# Antibody substitutions against a cellobiose-specific PTS IIB component

The target is the bacterial PTS system cellobiose-specific IIB component.

Target sequence: MKILLACAGGMSTGMLVTKMKEVAKSQNLVAEIEAYGISELEEHVAGADVILLGPQMGFQKAEVAQKYPAIPIEVIDMFDYGMMNGEKVLQLALSKIQK

Starting antibody Fv, with heavy (HC) and light (LC) chains each numbered sequentially: VH: QVQLVQSGAEVKKPGASVKVSCKASGYTVTSYIMHWVRQAPGQGLEWVGWIDFKDGFTFYAQKFRGRVTMTRDTSISTAYMELSRLRSDDTAVYYCARSLSRDSQLIFAYWGRGTLVTVSS VL: QAVLTQPPSVSGAPGQRVTISCTGSSSDMPEDIFVHWYQQLPGTAPKLLIYGNNRRASGVPDRFSGSKSGTSASLAITGLQAEDEADYYCQSTDDSGVDQVFGGGTQLTVL

Modelled complex:
């Protein structure tokens, strides 16, 4: 499965992706997890099963969903993002793929 | 109509605490984050932190950690900000502000009228 | 402690165009960060004016516009009116992605 994170400012998102990968590995999940700024998203969206937006970009959810109508879009919870809770964010991604 | 009604002005001495309230109406409070922002007289805006009405989770600006506590009571749609160990430079108008939408939590779309807190000896 | 720098004051005559800048370092205002703008009339609470760099809030006249390029954002007001006399603040998220930062504010005077 392919999970994309789109956030403003890549450093905090990069750390979150690292924590998500650790959780996925511990659960024996085969997942490609990548993070990009919104300006880079179009170049990487091919084959994505879900797009998670950082809370800074939540105002763009409807527009991103219109642009990629076949891909589930969800905004990461501010507390989970701020705490870099890889387990909760991975659970959010999986819930949108399995639905 | 979104409305944020704040408690009245407070005068405190250094070392005391203050608790400001913000009563929300016109929307489902558990769907939104409430921010707190302050403004010292003649100065700019300074973000204090936020509370999520849904679960009571908080995030405080680093400057205020250890001195600020944000709480809410969903049954009366009211958020609270308590600031302890007050100093004279805590004199400010304290605003509550609701986010723009459930998905746009970092944009301060609706503001209370503010609560003046004066800290003087 | 991110810093967003605004000029302390700007002025313009009625009918003119003014711009207000909001500038950060590359770590405080990276390319993909979003800037929001607030108007504060004398003695009132701030009011959301522009969000997401260039989107007008509900009820905001189209003579207000926003833009962002690199580490600098700009608020433009065309057809300047006496009622535009106010303080203007930019706001963004810092490089942690969670702390909110305001610019120092710009006092607009209409001459």
């Amino acid at each position: 499965m392919k999970i994309l994170l789109a956030c403003a400012g890549g450093m905090s998102t990069g750390m979150l992706v690292t924590k998500m990968k650790e959780v996925a590995k511990s659960q024996n999940l085969v997942a490609e997890i990548e993070a990009y700024g919104i300006s880079e998203l179009e170049e990487h969206v091919a084959g994505a099963d879900v797009i998670l937006l950082g809370p800074q970009m939540g105002f763009q959810k409807a527009e991103v969903a219109q642009k990629y109508p076949a891909i589930p879009i969800e905004v990461i919870d501010m507390f989970d993002y701020g705490m870099m809770n890889g387990e909760k964010v991975l659970q959010l991604a999986l819930s949108k793929i399995q639905k | 109509q979104v409305q944020l009604v704040q408690s009245g002005a407070e005068v405190k001495k250094p070392g005391a605490s203050v608790k400001v309230s913000c009563k929300a109406s016109g929307y489902t409070v558990t769907s939104y984050i409430m921010h707190w922002v302050r403004q010292a007289p003649g100065q700019g805006l300074e973000w204090v932190g936020w509370i999520d009405f849904k679960d009571g989770f908080t995030f405080y600006a680093q400057k205020f950690r250890g001195r600020v506590t944000m709480t809410r009571d969903t049954s009366i749609s009211t958020a609270y900000m308590e600031l302890s160990r007050l100093r004279s430079d805590d004199t400010a108008v304290y605003y509550c502000a609701r986010s723009l939408s459930r998905d746009s939590q970092l944009i301060f779309a609706y503001w209370g009228r503010g609560t003046l807190v004066t800290v003087s000896s | 402690q991110a810093v967003l720098t605004q000029p302390p004051s700007v002025s313009g005559a009625p009918g003119q165009r003014v711009t207000i800048s909001c500038t950060g370092s590359s770590s405080d205002m990276p390319e993909d960060i979003f800037v929001h703008w607030y108007q504060q009339l004398p003695g009132t609470a701030p009011k959301l004016l522009i969000y997401g760099n260039n989107r007008r809030a509900s009820g905001v006249p189209d003579r207000f516009s926003g833009s962002k390029s690199g580490t600098s954002a700009s608020l433009a007001i065309t057809g300047l009116q006496a009622e535009d006399e106010a303080d203007y603040y930019c706001q963004s998220t810092d490089d942690s992605g969670v702390d909110q930062v305001f610019g120092g504010g710009t006092q607009l005077t209409v001459l």

Every structure and change in binding described here is a prediction rather than a measurement.

## 1. LC F34L

LC Phe34, in CDR-L1, rests against target Met57, Phe59 and Gln60. With leucine in its place, the design is strongly disfavored by the calculation, and the starting sequence remains the incumbent.

The variant has no reliably modelled binding pose. Leucine is still hydrophobic, so the loss suggests that this patch needs the broad, flat face of a ring.

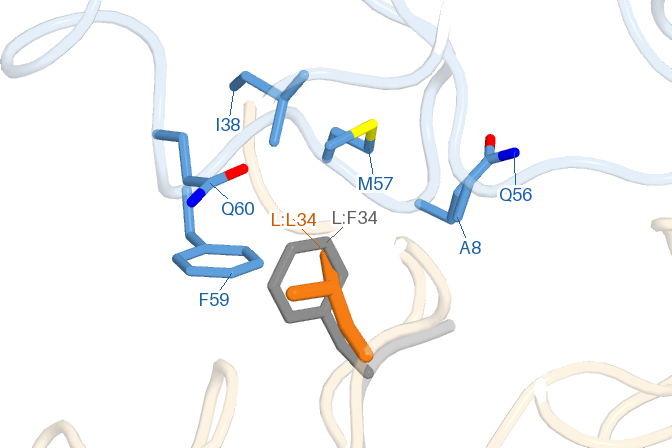
LC F34L, with the old side chain in gray, the new one in orange and target residues, including Met57, Phe59 and Gln60, in blue. Here and below, any dashes link polar atoms that lie close in one sampled model; some don't hold up in repeat predictions, and the text doesn't count them.

## 2. LC F34K

The same ring, lying against target Met57, Phe59 and Gln60, now gives way to lysine. This design comes out far behind in the prediction, so LC Phe34 stays.

Again the complex cannot be placed with confidence. Lysine lacks the aromatic face, as leucine does, and may also pay a price for partly burying its charge.

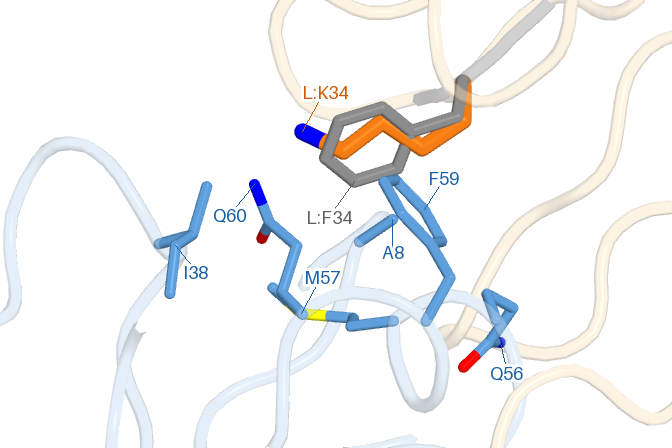
LC F34K, laid onto the earlier design's pose, near target Met57, Phe59 and Gln60.

## 3. HC F57K

In CDR-H2, HC Phe57 contacts another aromatic residue, target Phe79. The substitution to lysine is favored by the calculation, and this design becomes the incumbent.

HC Lys57 still lies against target Phe79, so the contact does not require two rings. Lysine's long hydrocarbon stem can probably cover the target ring while its charged tip stays in water.

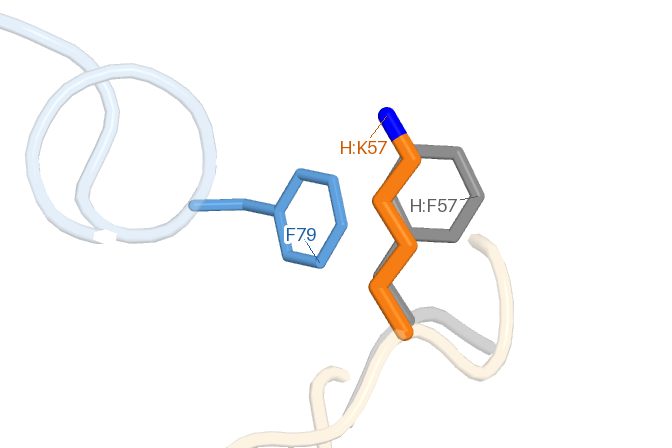
HC F57K beside target Phe79.

## 4. LC I33V

LC Ile33 sits in CDR-L1 against target Ala8, and valine shortens it by one carbon. The prediction is about level with the incumbent, which keeps its isoleucine.

Valine only grazes target Ala8. Since loosening this contact has no clear cost, it probably contributes little.

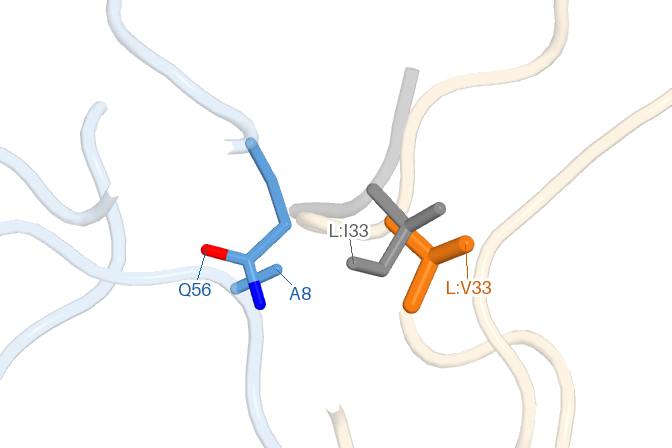
LC I33V with target Ala8 and Gln56.

## 5. LC R55K

LC Arg55, in CDR-L2, leans on target Phe59 and forms a salt bridge with target Glu63. Exchanging it for lysine makes little difference to the calculation, and the incumbent stands.

Lysine reproduces both interactions, as might be expected of another long, positively charged side chain. A swap this conservative cannot tell us whether either interaction matters.

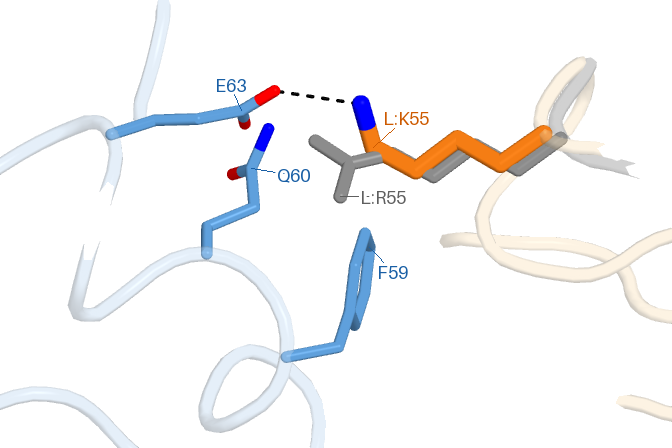
LC R55K with target Phe59, Gln60 and Glu63.

## 6. HC D103G

HC Asp103, in CDR-H3, touches target Val75, and in the starting model it also pairs with target Lys61. Glycine removes the side chain altogether. The design comes out behind in the prediction and is set aside.

Glycine makes only glancing contact with target Pro55, Gly58 and Phe59. Elsewhere, LC Asp32 and LC Ser96 gain hydrogen bonds to the backbone of target Ser39 and Ser12, respectively. These apparently do not compensate for the missing aspartate, and glycine may also leave the loop too flexible.

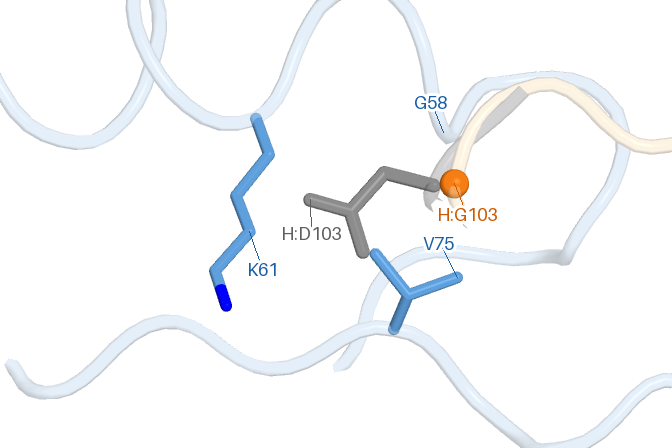
HC D103G with target Gly58, Lys61 and Val75.

## 7. HC L106F

Further along CDR-H3, HC Leu106 nestles against target Pro55, Gln56 and Met78. Enlarging it to phenylalanine is disfavored by the calculation, so leucine is retained.

The ring reaches the same target residues, and HC Asp103 gains a backbone-to-backbone hydrogen bond with target Phe59. The contacts alone therefore do not explain the loss. One possibility is that a rigid ring fits this spot less comfortably than leucine.

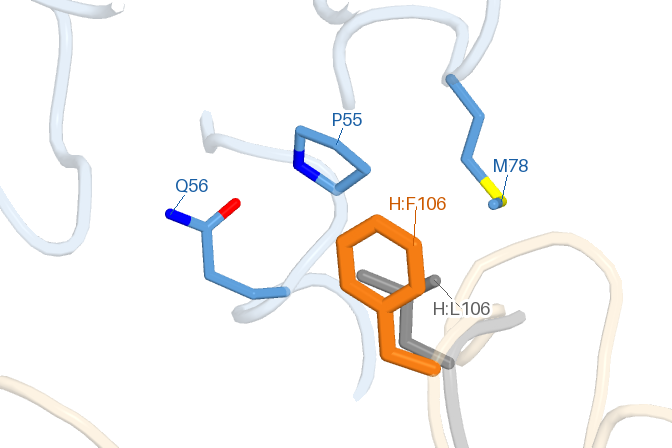
HC L106F with target Pro55, Gln56 and Met78.

## 8. HC Q105P

HC Gln105, also in CDR-H3, contacts target Met78. With proline here, the design comes out ahead in the prediction and takes over as the incumbent.

Proline keeps the contact with target Met78 and adds one with target Pro55. Hydrogen bonding to the backbone of target Phe59 shifts too: HC Ser104 loses its bond while the backbone of HC Asp103 gains one. Because proline restricts backbone rotation, it may hold the loop in a suitable shape as well as supplying a compact nonpolar surface.

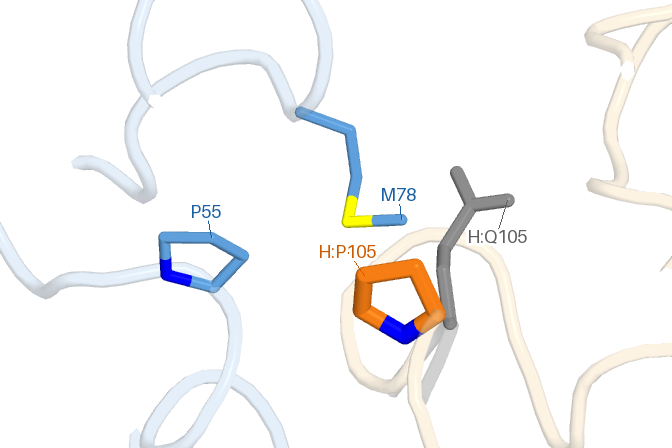
HC Q105P with target Pro55 and Met78.

## 9. LC I33G

LC Ile33, the CDR-L1 residue against target Ala8, is now cut back to glycine. The calculation favors the substitution, and it joins the incumbent.

Glycine hardly reaches target Ala8, but its neighbors gain contacts. LC Pro30 meets target Gly9, LC Asp32 hydrogen-bonds to that residue's backbone, and LC Phe34 reaches target Gln56. Meanwhile, HC Asp103 loses its backbone bond to target Phe59, and LC Val98 leaves target Tyr81.

The likely benefit is freedom for CDR-L1 to settle against the target. Valine, branched near the backbone like isoleucine, would not offer that freedom, which fits its neutral result.

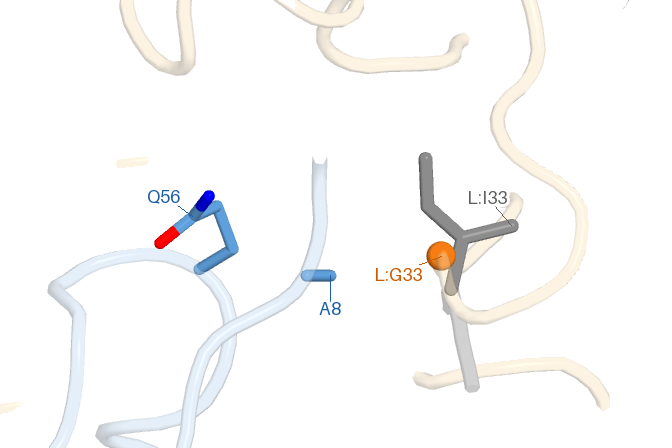
LC I33G with target Ala8 and Gln56.

## 10. HC F59S

HC Phe59, in CDR-H2, only brushes target Gly82 in the incumbent. Replacing it with serine leaves the prediction essentially unchanged, and the substitution is not carried forward.

Serine makes no consistent contact with the target. The ring seems to add little in this setting, a reminder that a large side chain near an interface is not necessarily important.

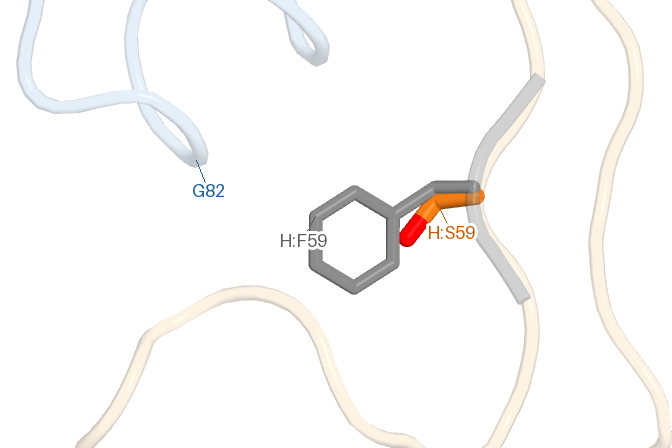
HC F59S near target Gly82.

## 11. LC R55T

LC Arg55, which contacts target Phe59 and pairs with target Glu63, is changed to the short, uncharged threonine. The calculation rates the two designs about equally, so arginine stays.

Threonine has no lasting hold on the target, and LC Phe34 also loses its contact with target Gln56. Together with the lysine result, this suggests that the salt bridge is dispensable. The attraction within an exposed charge pair often does little more than repay the cost of displacing water.

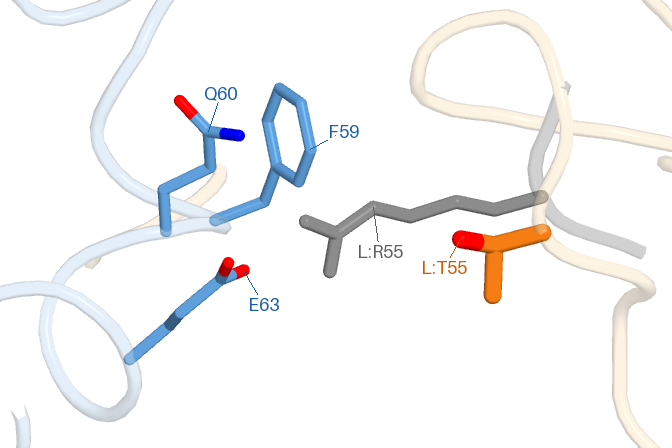
LC R55T with target Phe59, Gln60 and Glu63.

## 12. LC V98I

In CDR-L3, LC Val98 now sits against target Gly82, and isoleucine extends it by one carbon. The result is a near tie in the prediction, and the incumbent is unchanged.

Isoleucine touches the same target glycine, while HC Phe59 picks up contacts with target Phe79 and Met83. More contacts evidently need not mean stronger predicted binding.

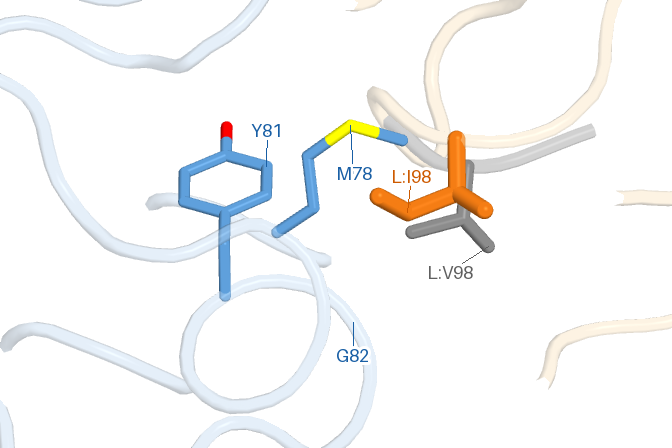
LC V98I with target Met78, Tyr81 and Gly82.

## 13. HC S104W

In the incumbent's model, HC Ser104 of CDR-H3 lies against target Phe59 and once again hydrogen-bonds to its backbone. Substituting tryptophan puts the design far behind in the prediction, and serine is kept.

No dependable pose emerges, so the cause is uncertain. Tryptophan removes the hydroxyl and adds much bulk where the loop runs close to the target backbone. Crowding seems the likelier problem, since design 8 is favored despite losing this hydrogen bond.

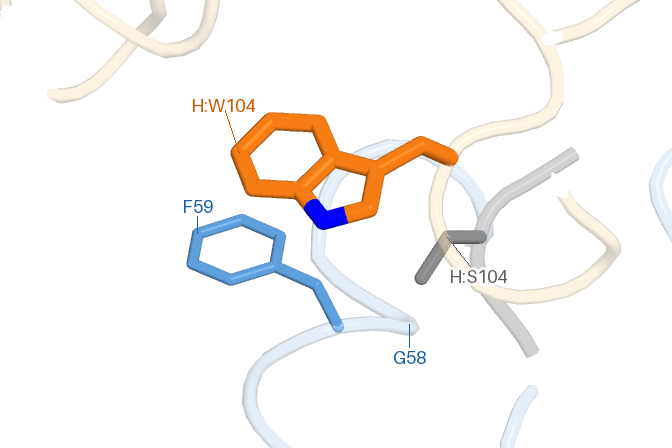
HC S104W with target Gly58 and Phe59.

## 14. HC K57V

HC Lys57 rests on target Phe79, with its positive charge close to that of target Lys88. Valine makes this CDR-H2 position shorter and neutral. The calculation disfavors it by a wide margin, and lysine remains.

Valine still touches target Phe79 and removes a possible repulsion, so the contacts do not account for the drop. Lysine and phenylalanine both reach farther than valine and are unbranched at the first side-chain carbon, so length or backbone preference may be involved.

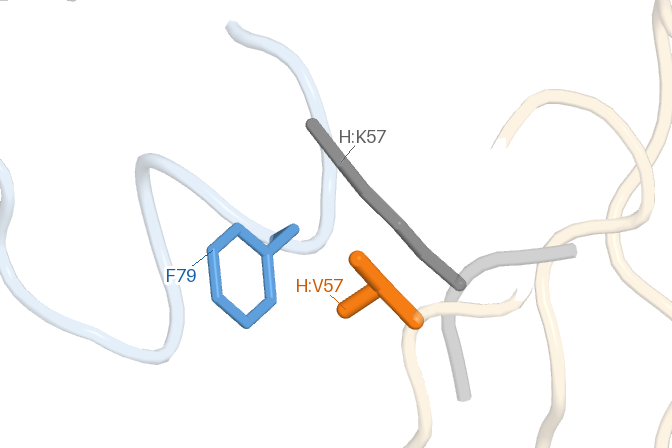
HC K57V beside target Phe79.

## 15. HC W50M

HC Trp50, in CDR-H2, presses against target Met78 and Phe79. A design with the slimmer methionine comes out ahead in the prediction and becomes the incumbent.

Methionine preserves both contacts. HC Ile33, HC Asp52 and HC Phe59 all gain contact with target Phe79, although HC Leu106 loses touch with target Pro55. Replacing the rigid indole with a flexible chain plausibly lets the heavy chain close around target Phe79.

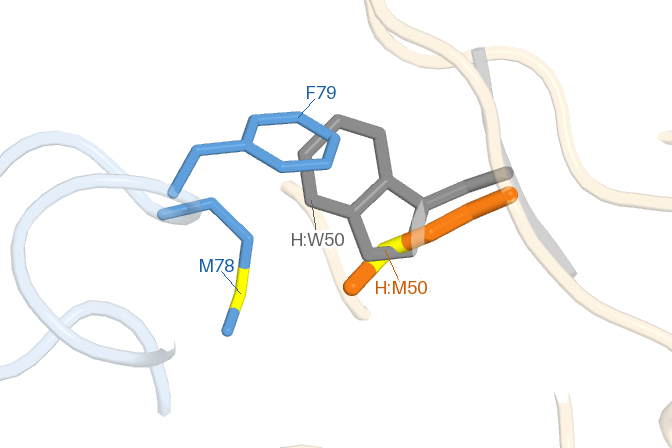
HC W50M with target Met78 and Phe79.

## What this target wants from a binder

Design 15 is the best of the series, carrying HC W50M, HC F57K, HC Q105P and LC I33G. It comes out far ahead of the starting antibody in the prediction, and its interface is modelled with confidence.

Final sequence: VH: QVQLVQSGAEVKKPGASVKVSCKASGYTVTSYIMHWVRQAPGQGLEWVGMIDFKDGKTFYAQKFRGRVTMTRDTSISTAYMELSRLRSDDTAVYYCARSLSRDSPLIFAYWGRGTLVTVSS VL: QAVLTQPPSVSGAPGQRVTISCTGSSSDMPEDGFVHWYQQLPGTAPKLLIYGNNRRASGVPDRFSGSKSGTSASLAITGLQAEDEADYYCQSTDDSGVDQVFGGGTQLTVL

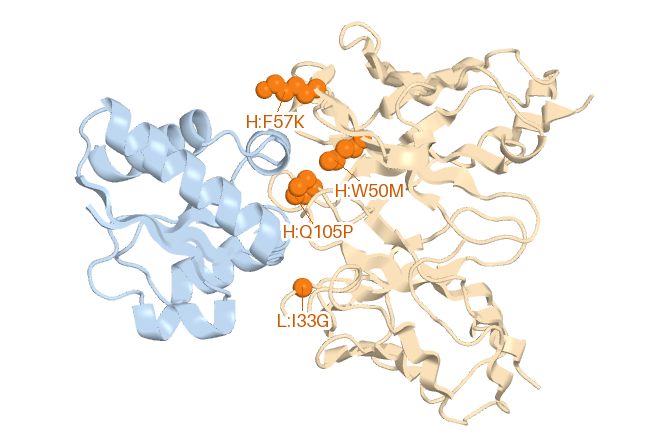
The whole final complex, with the target in pale blue, the binder in pale orange and side chains that differ from the start as orange spheres.

The predictions favor a binder that fits closely against two target patches. On the stretch from target Pro55 to Lys61, they prefer an aromatic ring at LC 34, a small residue such as serine at HC 104, and aspartate over glycine at HC 103. Nearby, glycine at LC 33 appears to help CDR-L1 approach target Gly9.

Around target Met78 and Phe79, they favor nonpolar contact without excess bulk: flexible methionine at HC 50, proline at HC 105, leucine at HC 106 and the long stem of lysine at HC 57. By contrast, LC 55, LC 98 and HC 59 tolerate the substitutions tried.

For predicted binding, the changes most worth avoiding are removing the ring at LC 34, putting tryptophan at HC 104 and shortening HC 57 to valine. Glycine at HC 103 and phenylalanine at HC 106 carry smaller but clear penalties.